# A helical minibinder against an archaeal HTH-type transcriptional regulator

Target, an archaeal helix-turn-helix transcriptional regulator: MDKMDEKVAISRHIIEACVRAANAKGWKDAAGVLHGTLFLTCEPMSLDELSQETGYSKTTVRLNMNILSDLGLVRRVLVPKDRRFHYIIETNSVSMRSAMMANMQIEIKNMLAALDCTEKYIDQSSAMSESDREKVRQRINEIRRFYDQENRLLGLIGGYSTDDLIDILKRASA

Starting binder, 63 residues: SRIIKELIGFLLLQIAFELTKRGELTFEEFLEIAEEIRKEVGSEWIVSFVLNSTAELYKRENS

Backbone model:
């Protein structure tokens, strides 16, 4: 197999891996294709360049760049002599960690809000017996306590850098 | 829960990569650890962060 055929095969595998990762989070193939394209290009790309390279519409590219940026996987940059935003792979581990933790906090907040909403419906329901209502309240409180503990753990860990965590673990292992 | 597994998996991945940068792990050892984290978490999502973490190395070998 010559060098060009190997490069094409490796590029396809990387794109396919990015597509599987995006699909696992509930996003369409385009998020994975665009993420993999930015990885393989190794340089900033504008929305127009991404659209031309991938064949997706500029609107699709813009939507997925917002998604990938919110996840901390890409970031926007300005390039000399070009006023258009370009996008590049995020490689800063602190930035990726912050984005990941922010997303986890949003998930917990949404779950807690859903539990509050469910509790309101139960309190207002006339179709449930008082015994059934109390059972559901207890289960809601158990789940709420669990998510409150998760949120507290995120807050505590977020106060430490990766270097701090390594040092703590080394001290604990004596 | 899934959130706790993802948190722990992500933190372990960051620690493993930092140890690799310090020379305390080889890159091959890092990839083995990353694969075990992926299996335990049960999420292909870990792949996205592994890929981004290795971008500088990939660029160097393929430029």
């Amino acid at each position: 197999m010559d060098k060009m055929d190997e490069k094409v095969a490796i590029s396809r595998h990387i794109i396919e891996a990015c597509v599987r990762a995006a699909n696992a989070k509930g996003w369409k193939d385009a998020a994975g294709v665009l993420h993999g394209t930015l990885f393989l290009t190794c340089e900033p790309m504008s929305l127009d360049e991404l659209s031309q390279e991938t064949g997706y519409s500029k609107t699709t590219v813009r939507l997925n760049m917002n998604i990938l940026s919110d996840l901390g996987l890409v970031r926007r940059v300005l390039v000399p002599k070009d006023r258009r935003f370009h996008y590049i792979i995020e490689t800063n581990s602190v930035s990726m960690r912050s984005a990941m933790m922010a997303n986890m906090q949003i998930e917990i907040k949404n779950m807690l809000a859903a539990l509050d909403c469910t509790e309101k419906y139960i309190d207002q329901s006339s179709a449930m017996s008082e015994s059934d209502r109390e059972k559901v309240r207890q289960r809601i409180n158990e789940i709420r306590r669990f998510y409150d503990q998760e949120n507290r753990l995120l807050g505590l860990i977020g106060g430490y850098s990766t270097d701090d965590l390594i040092d703590i673990l080394k001290r604990a292992s004596a | 829960s899934r959130i706790i597994k993802e948190l722990i998996g992500f933190l372990l991945l960051q620690i493993a990569f930092e140890l690799t940068k310090r020379g305390e792990l080889t890159f091959e050892e890092f990839l083995e650890i990353a694969e075990e984290i992926r299996k335990e978490v049960g999420s292909e999502w870990i792949v996205s962060f592994v890929l981004n973490s290795t971008a500088e190395l990939y660029k160097r070998e393929n430029s």

The site is largely helical. Binder helix 1 lies along a hydrophobic stretch of the target that includes Met100, Met104, Leu153, Ile157 and Ile166, bordered by the charged Lys25, Glu150, Asp163 and Lys170. Binder helix 3 covers a neighboring patch around the target's His35, Phe39, Leu71, Leu73 and Met96.

Every structure here, and every gain, loss or lack of change in binding, is computed rather than measured. Each variant is made from the working design, the best one so far, and compared with it.

## The Ile166 and Phe39 patches

With I15N/E24D, computed binding goes down. In the starting binder, Ile15 rests on the target's Ile166, and loop residue Glu24 forms a salt bridge with the target's Lys170. Asparagine brings a polar amide to a hydrophobic contact, while aspartate keeps the charge but shortens its reach. Either could matter, but the variant has no reliable pose to inspect.

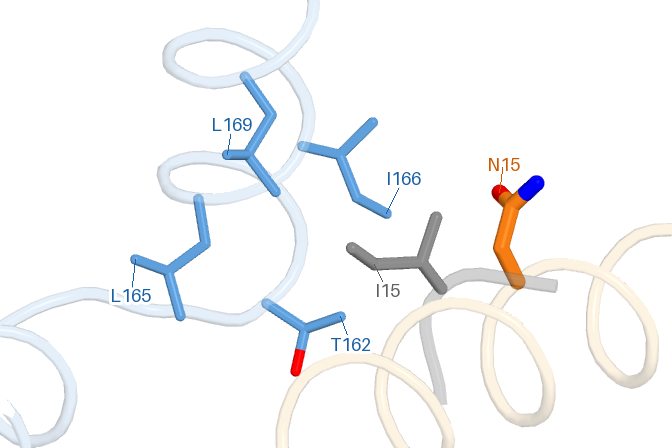
I15N near the target's Leu165, Ile166 and Leu169, with the old side chain in gray, the new one in orange and target residues in blue. Dashes in these pictures mark polar contacts in a single prediction; the text counts only contacts that most of the models share.

R2E/I15T/A55N also lowers predicted affinity. The binder gives up the salt bridge from Arg2 to the target's Glu107, and takes on more polar side chains where Ile15 meets the target's Ile166 and Ala55 meets its Phe39. The placement is again uncertain, so a poor match to those nonpolar surfaces is only a plausible explanation.

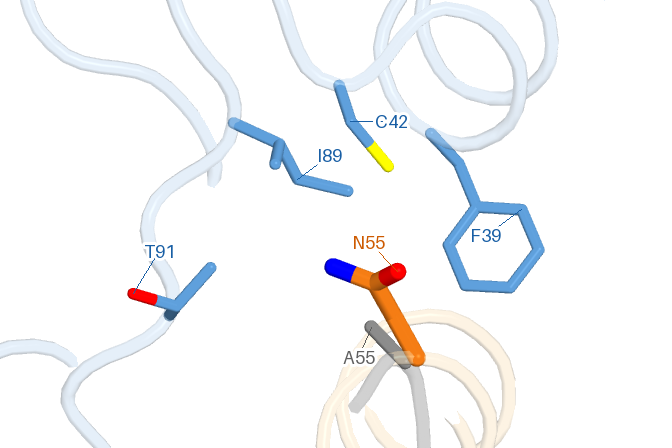
A55N beside the target's Phe39, Cys42, Ile89 and Thr91.

The single edit L51M is expected to hurt. Leu51, on binder helix 3, sits against the target's Ile14 and Phe39, and the methionine variant cannot be placed with confidence. Both side chains are hydrophobic, which suggests that leucine's compact, branched shape suits this spot better than a longer, more flexible chain.

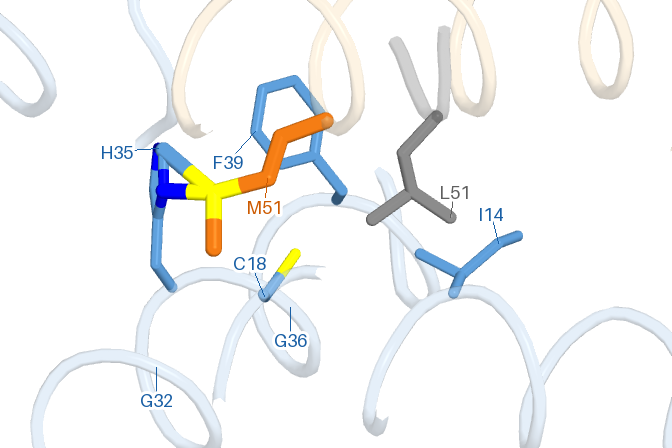
L51M among the target's Ile14, His35 and Phe39.

## The start of helix 3

E44R leaves predicted binding about where it was. The binder's Glu44 only grazes the target's Arg20, Ala21 and Ala24, whereas arginine lies against the target's Trp27. The pose shifts, bringing helix 1 into new contact with the target's Met96 and Met104, but binder Asn52 loses its hydrogen bond to the backbone of target Leu73, and binder Tyr58 leaves target Phe39. Gains and losses appear to cancel, and the edit is not kept.

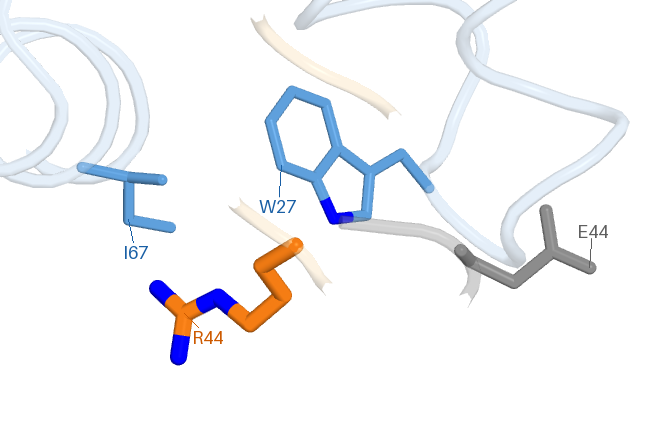
E44R with the target's Trp27 and Ile67, the old binder laid onto the new pose.

Predicted affinity is higher with G42P. Gly42, in the loop leading into binder helix 3, has no lasting contact, while proline touches the target's Ala24. The pose shifts here too: binder Ile3 gains the target's Met104 and Glu107, binder Phe10 gains its Met96, and the same Asn52 and Tyr58 contacts are lost. Proline probably helps by adding a small nonpolar contact and stiffening a flexible loop. This variant becomes the working design.

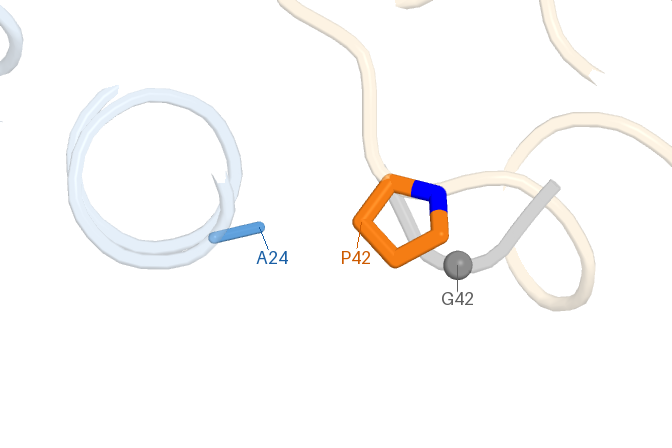
G42P next to the target's Ala24, the old binder laid onto the new pose.

## Side chains along both helices

F10E/E18L/E24L makes predicted binding much weaker, and no dependable pose emerges. In the working design, Phe10 of helix 1 lies across the target's Met96, Arg97 and Met100, Glu18 touches its Ile166, and Glu24 pairs with its Lys170. Putting a carboxylate in place of an aromatic ring between methionines is likely to be costly, but that cost cannot be separated from the effects of the leucines.

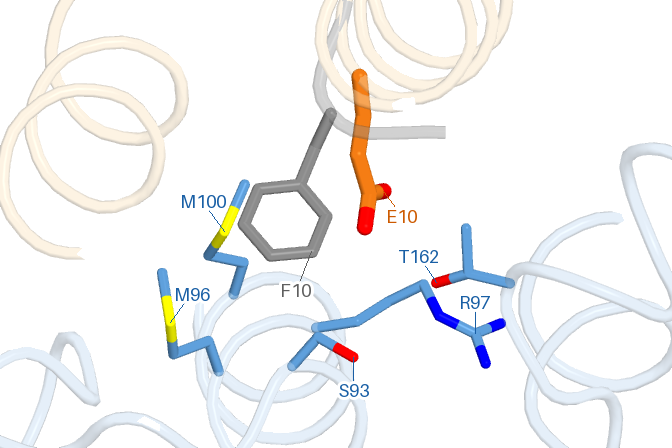
F10E facing the target's Met96, Arg97 and Met100.

Computed binding falls steeply with E44D/N52E. Binder Glu44 now lies against the target's Ala21, Ala22 and Leu73, while binder Asn52 touches the target's Phe39 and Thr91 and hydrogen-bonds to the backbone of its Glu90. Aspartate offers less nonpolar surface than Glu44, and glutamate at 52 lacks asparagine's hydrogen-bond donor. Both reasons are tentative, since the variant's position is unresolved.

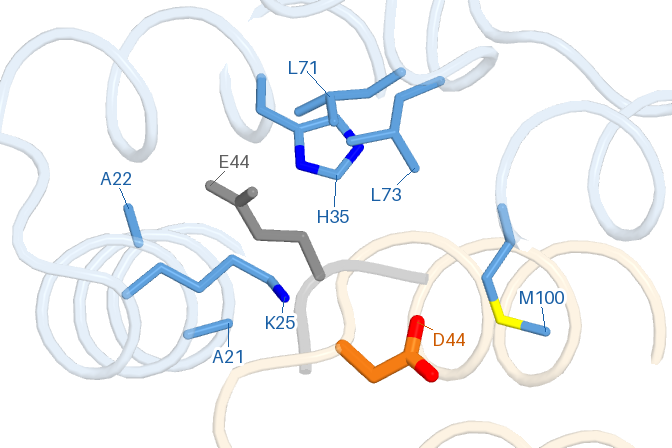
E44D near the target's Ala21, Ala22, Lys25 and Leu73, the variant laid onto the earlier design's pose.

The I4M/E6Y variant is expected to be a far weaker binder. Near the start of helix 1, Ile4 leans on the target's Glu150 and Glu6 forms a salt bridge with its Lys25. Tyrosine cannot supply that charge, and methionine changes the shape of the Glu150 contact. With no trustworthy model of the complex, the loss cannot be assigned to either edit.

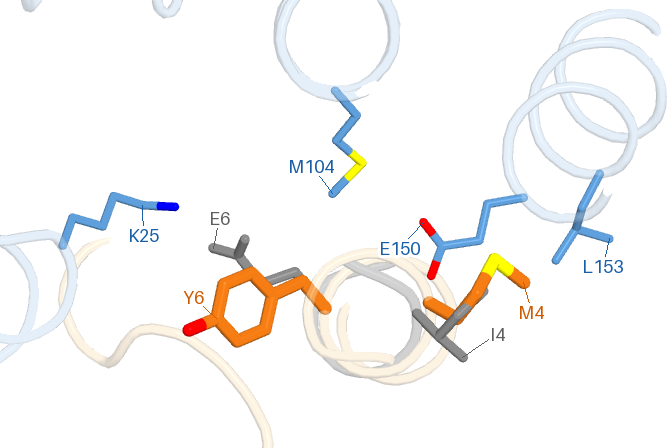
I4M/E6Y with the target's Lys25, Met104, Glu150 and Leu153, the variant laid onto the earlier design's pose.

## Helix 3 and the surface around Leu73

With E44P/N52T, computed binding goes up sharply. Binder Pro44 keeps the contacts with the target's Ala21 and Leu73, and exchanges Ala22 for Lys25 and Trp27. Binder Thr52 stays against the target's Phe39 but drops the hydrogen bond to Glu90. On helix 1, Gln14 gains hydrogen bonds to the side chain and backbone of the target's Ser93.

Proline is well suited to the first turn of a helix, and it takes a charge off a largely nonpolar patch. That may explain the gain, although threonine could share in it. Both edits enter the working design.

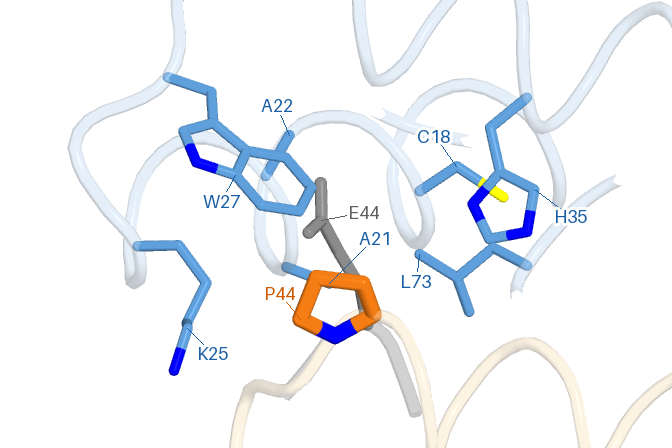
E44P among the target's Ala21, Lys25, Trp27 and Leu73.

R2Y/W45Y/F49I strengthens predicted binding. Binder Tyr2 still lies along the target's Lys25, giving up arginine's hydrogen bond to the Ala24 backbone but also removing a positive charge from beside the lysine. Binder Tyr45 loses tryptophan's contact with Lys25, yet keeps the target's Leu71, Leu73 and Met100 and the hydrogen bond to the Leu71 backbone. It also hydrogen-bonds to the target's Asn103.

Binder Ile49 retains the target's Ser93 but not Met96, which binder Ser48 now touches. Less repulsion and a better polar fit are both plausible contributors, and the three edits are carried forward together.

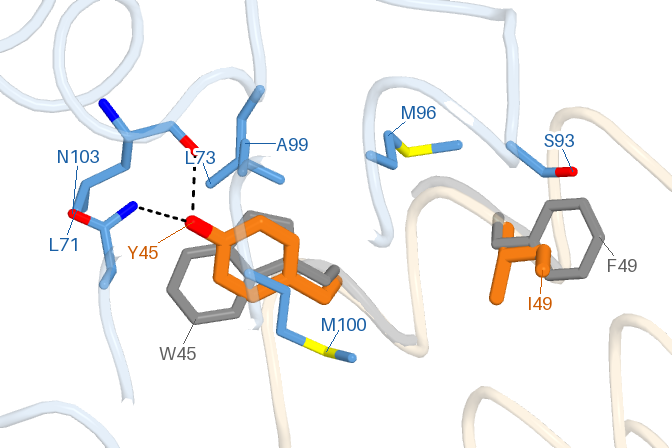
W45Y/F49I with the target's Leu71, Leu73, Ser93, Met96, Met100 and Asn103.

## Charged and polar neighbors of the hydrophobic surface

Predicted affinity is lower for E6H. The binder's Glu6 both pairs with the target's Lys25 and lies against its Met100 and Met104. Histidine loses the salt bridge and merely brushes the methionines, and binder Tyr2 slips off Lys25 as well. Together with the earlier variant carrying tyrosine here, this points to a preference for a long, acidic side chain.

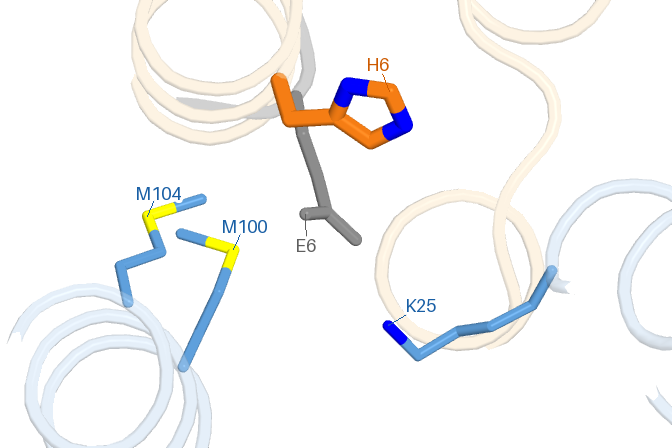
E6H with the target's Lys25, Met100 and Met104.

E24L/V47I is expected to hurt. On binder helix 3, Ile47 reaches the target's Cys18, which valine only skims. In the loop, however, Leu24 finds no stable partner to replace the target's Lys170. The lost salt bridge seems to outweigh the added packing, though neither edit is tested alone.

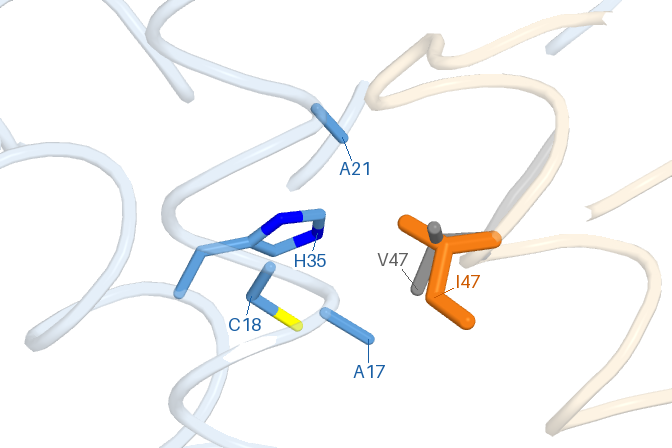
V47I facing the target's Ala17, Cys18, Ala21 and His35.

Computed binding goes down with L11T/S48N. Binder Asn48 keeps serine's hydrogen bond to the target's His35, adds another to the backbone of its Glu90, and reaches its Leu73. On helix 1, the shorter Thr11 barely reaches the target's Arg97 and Ile157, where leucine fitted closely, and binder Gln14 loses its hydrogen bond to Arg97. The loosened helix 1 packing is the likelier cause.

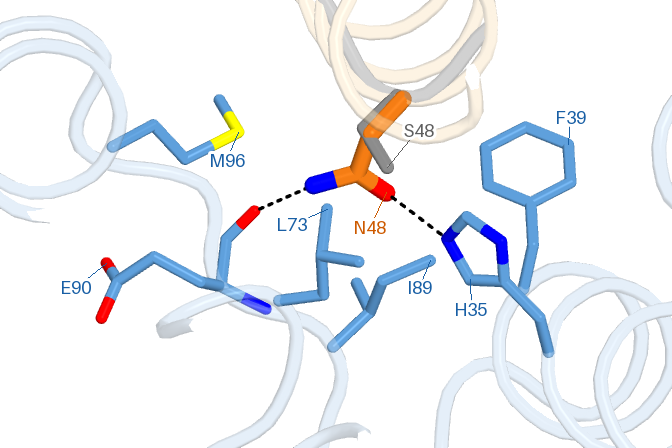
S48N with the target's His35, Leu73, Glu90 and Met96.

E18R has essentially no effect on predicted affinity. The binder's Glu18 touches the target's Ile166 and sits close to the like-charged Asp163. Arginine keeps the first contact, adds the target's Thr162 and forms a salt bridge with Asp163. These contacts do not explain the flat result; perhaps an ion pair at the edge of the site gains little over contact with water. Glu18 stays.

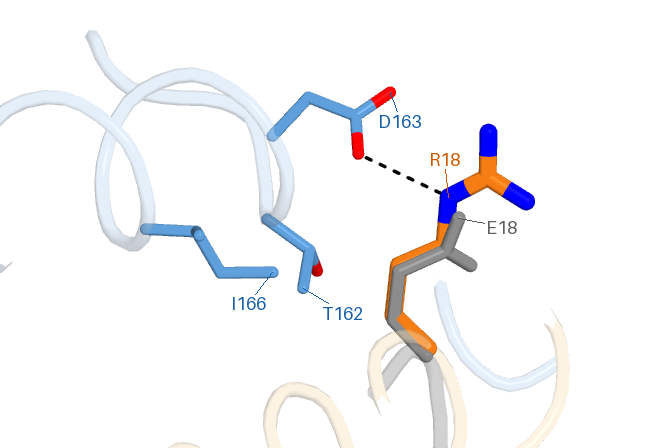
E18R beside the target's Thr162, Asp163 and Ile166.

## Packing at the ends and middle of the helices

Predicted binding is far weaker with L19E/P44I. Binder Glu19 gains a salt bridge to the target's Lys170 but abandons leucine's contact with Ile166. Binder Ile44 keeps only the target's Leu73, losing Ala21, Lys25 and Trp27, and binder Leu7 comes away from the target's Leu153 and Leu154. The new ion pair apparently cannot make up for so much lost packing.

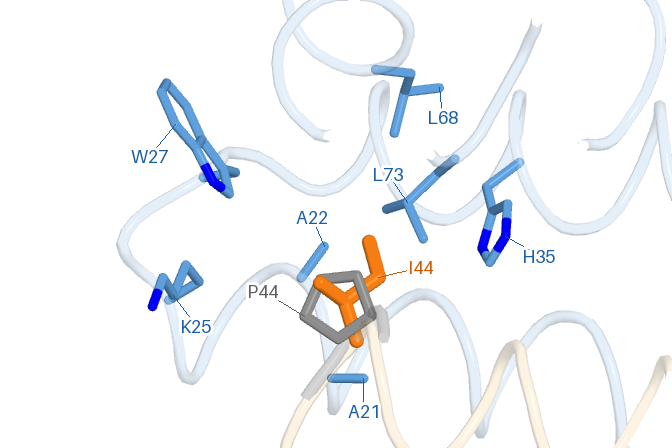
P44I among the target's Ala21, Lys25, Trp27 and Leu73.

The I3V/E18A variant is expected to be a weaker binder. Both edits shorten side chains on helix 1: Val3 keeps the target's Met104 but no longer reaches its Glu150, and Ala18 scarcely meets its Ile166. Binder Ser1 and Leu7 also lose the target's Phe146 and Leu153, respectively. Since arginine is tolerated at 18, length may count for more than charge there, although the valine alone could account for the decline.

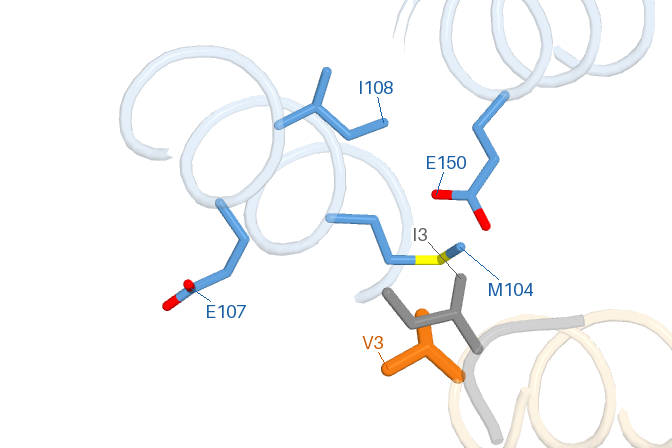
I3V with the target's Met104, Glu107, Ile108 and Glu150.

Y2F/Q14I lowers predicted affinity by a wide margin. Binder Phe2 lies on the target's Lys25 much as tyrosine does. Binder Ile14 touches the target's Thr162 but cannot make glutamine's hydrogen bonds to Ser93 and Arg97, and binder Glu6, Leu7 and Leu11 each lose some packing. The missing hydrogen bonds are the more probable cause, though the paired edits leave this unproven.

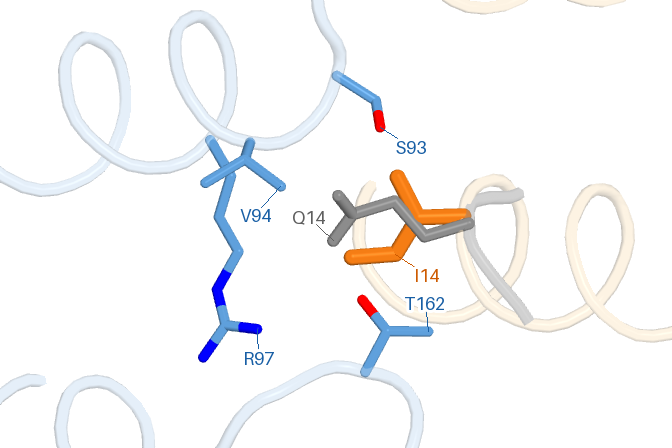
Q14I with the target's Ser93, Val94, Arg97 and Thr162.

## What the target favors

The best design carries R2Y/G42P/E44P/W45Y/F49I/N52T. Its predicted binding is much stronger than that of the starting binder, and its interface is modelled with confidence.

Final binder: SYIIKELIGFLLLQIAFELTKRGELTFEEFLEIAEEIRKEVPSPYIVSIVLTSTAELYKRENS

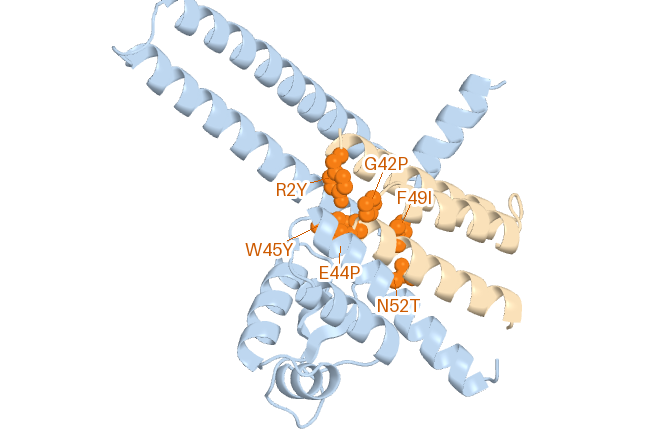
The whole final complex, with the target in pale blue, the binder in pale orange and side chains that differ from the start as orange spheres.

On binder helix 1, the predictions favor full-sized hydrophobic side chains at 3, 7, 10, 11, 15 and 19, covering the target's surface from Met100 and Met104 across to Ile166. Among them belong specific polar partners: Glu6 for the target's Lys25, Gln14 for its Ser93 and Arg97, and, in the following loop, Glu24 for its Lys170. Binder position 2 accommodates an aromatic ring against Lys25, and position 18 accepts a long side chain of either charge.

Around binder helix 3, they favor prolines at 42 and 44 facing the target's Ala21 to Trp27 region, a tyrosine at 45 that can hydrogen-bond to the target's Leu71 and Asn103, and leucine at 51 against its Phe39. Ile49 and Thr52 complete this face. Only the preferences for Pro42, Leu51 and Glu6, and the tolerance at 18 and 44, rest on single edits; the others are inferred from combinations and contacts.

The predictions argue against shrinking the hydrophobic side chains or making them polar, removing the charges at binder positions 6 and 24 or the amide at 14, and trading close packing for an extra salt bridge at the rim.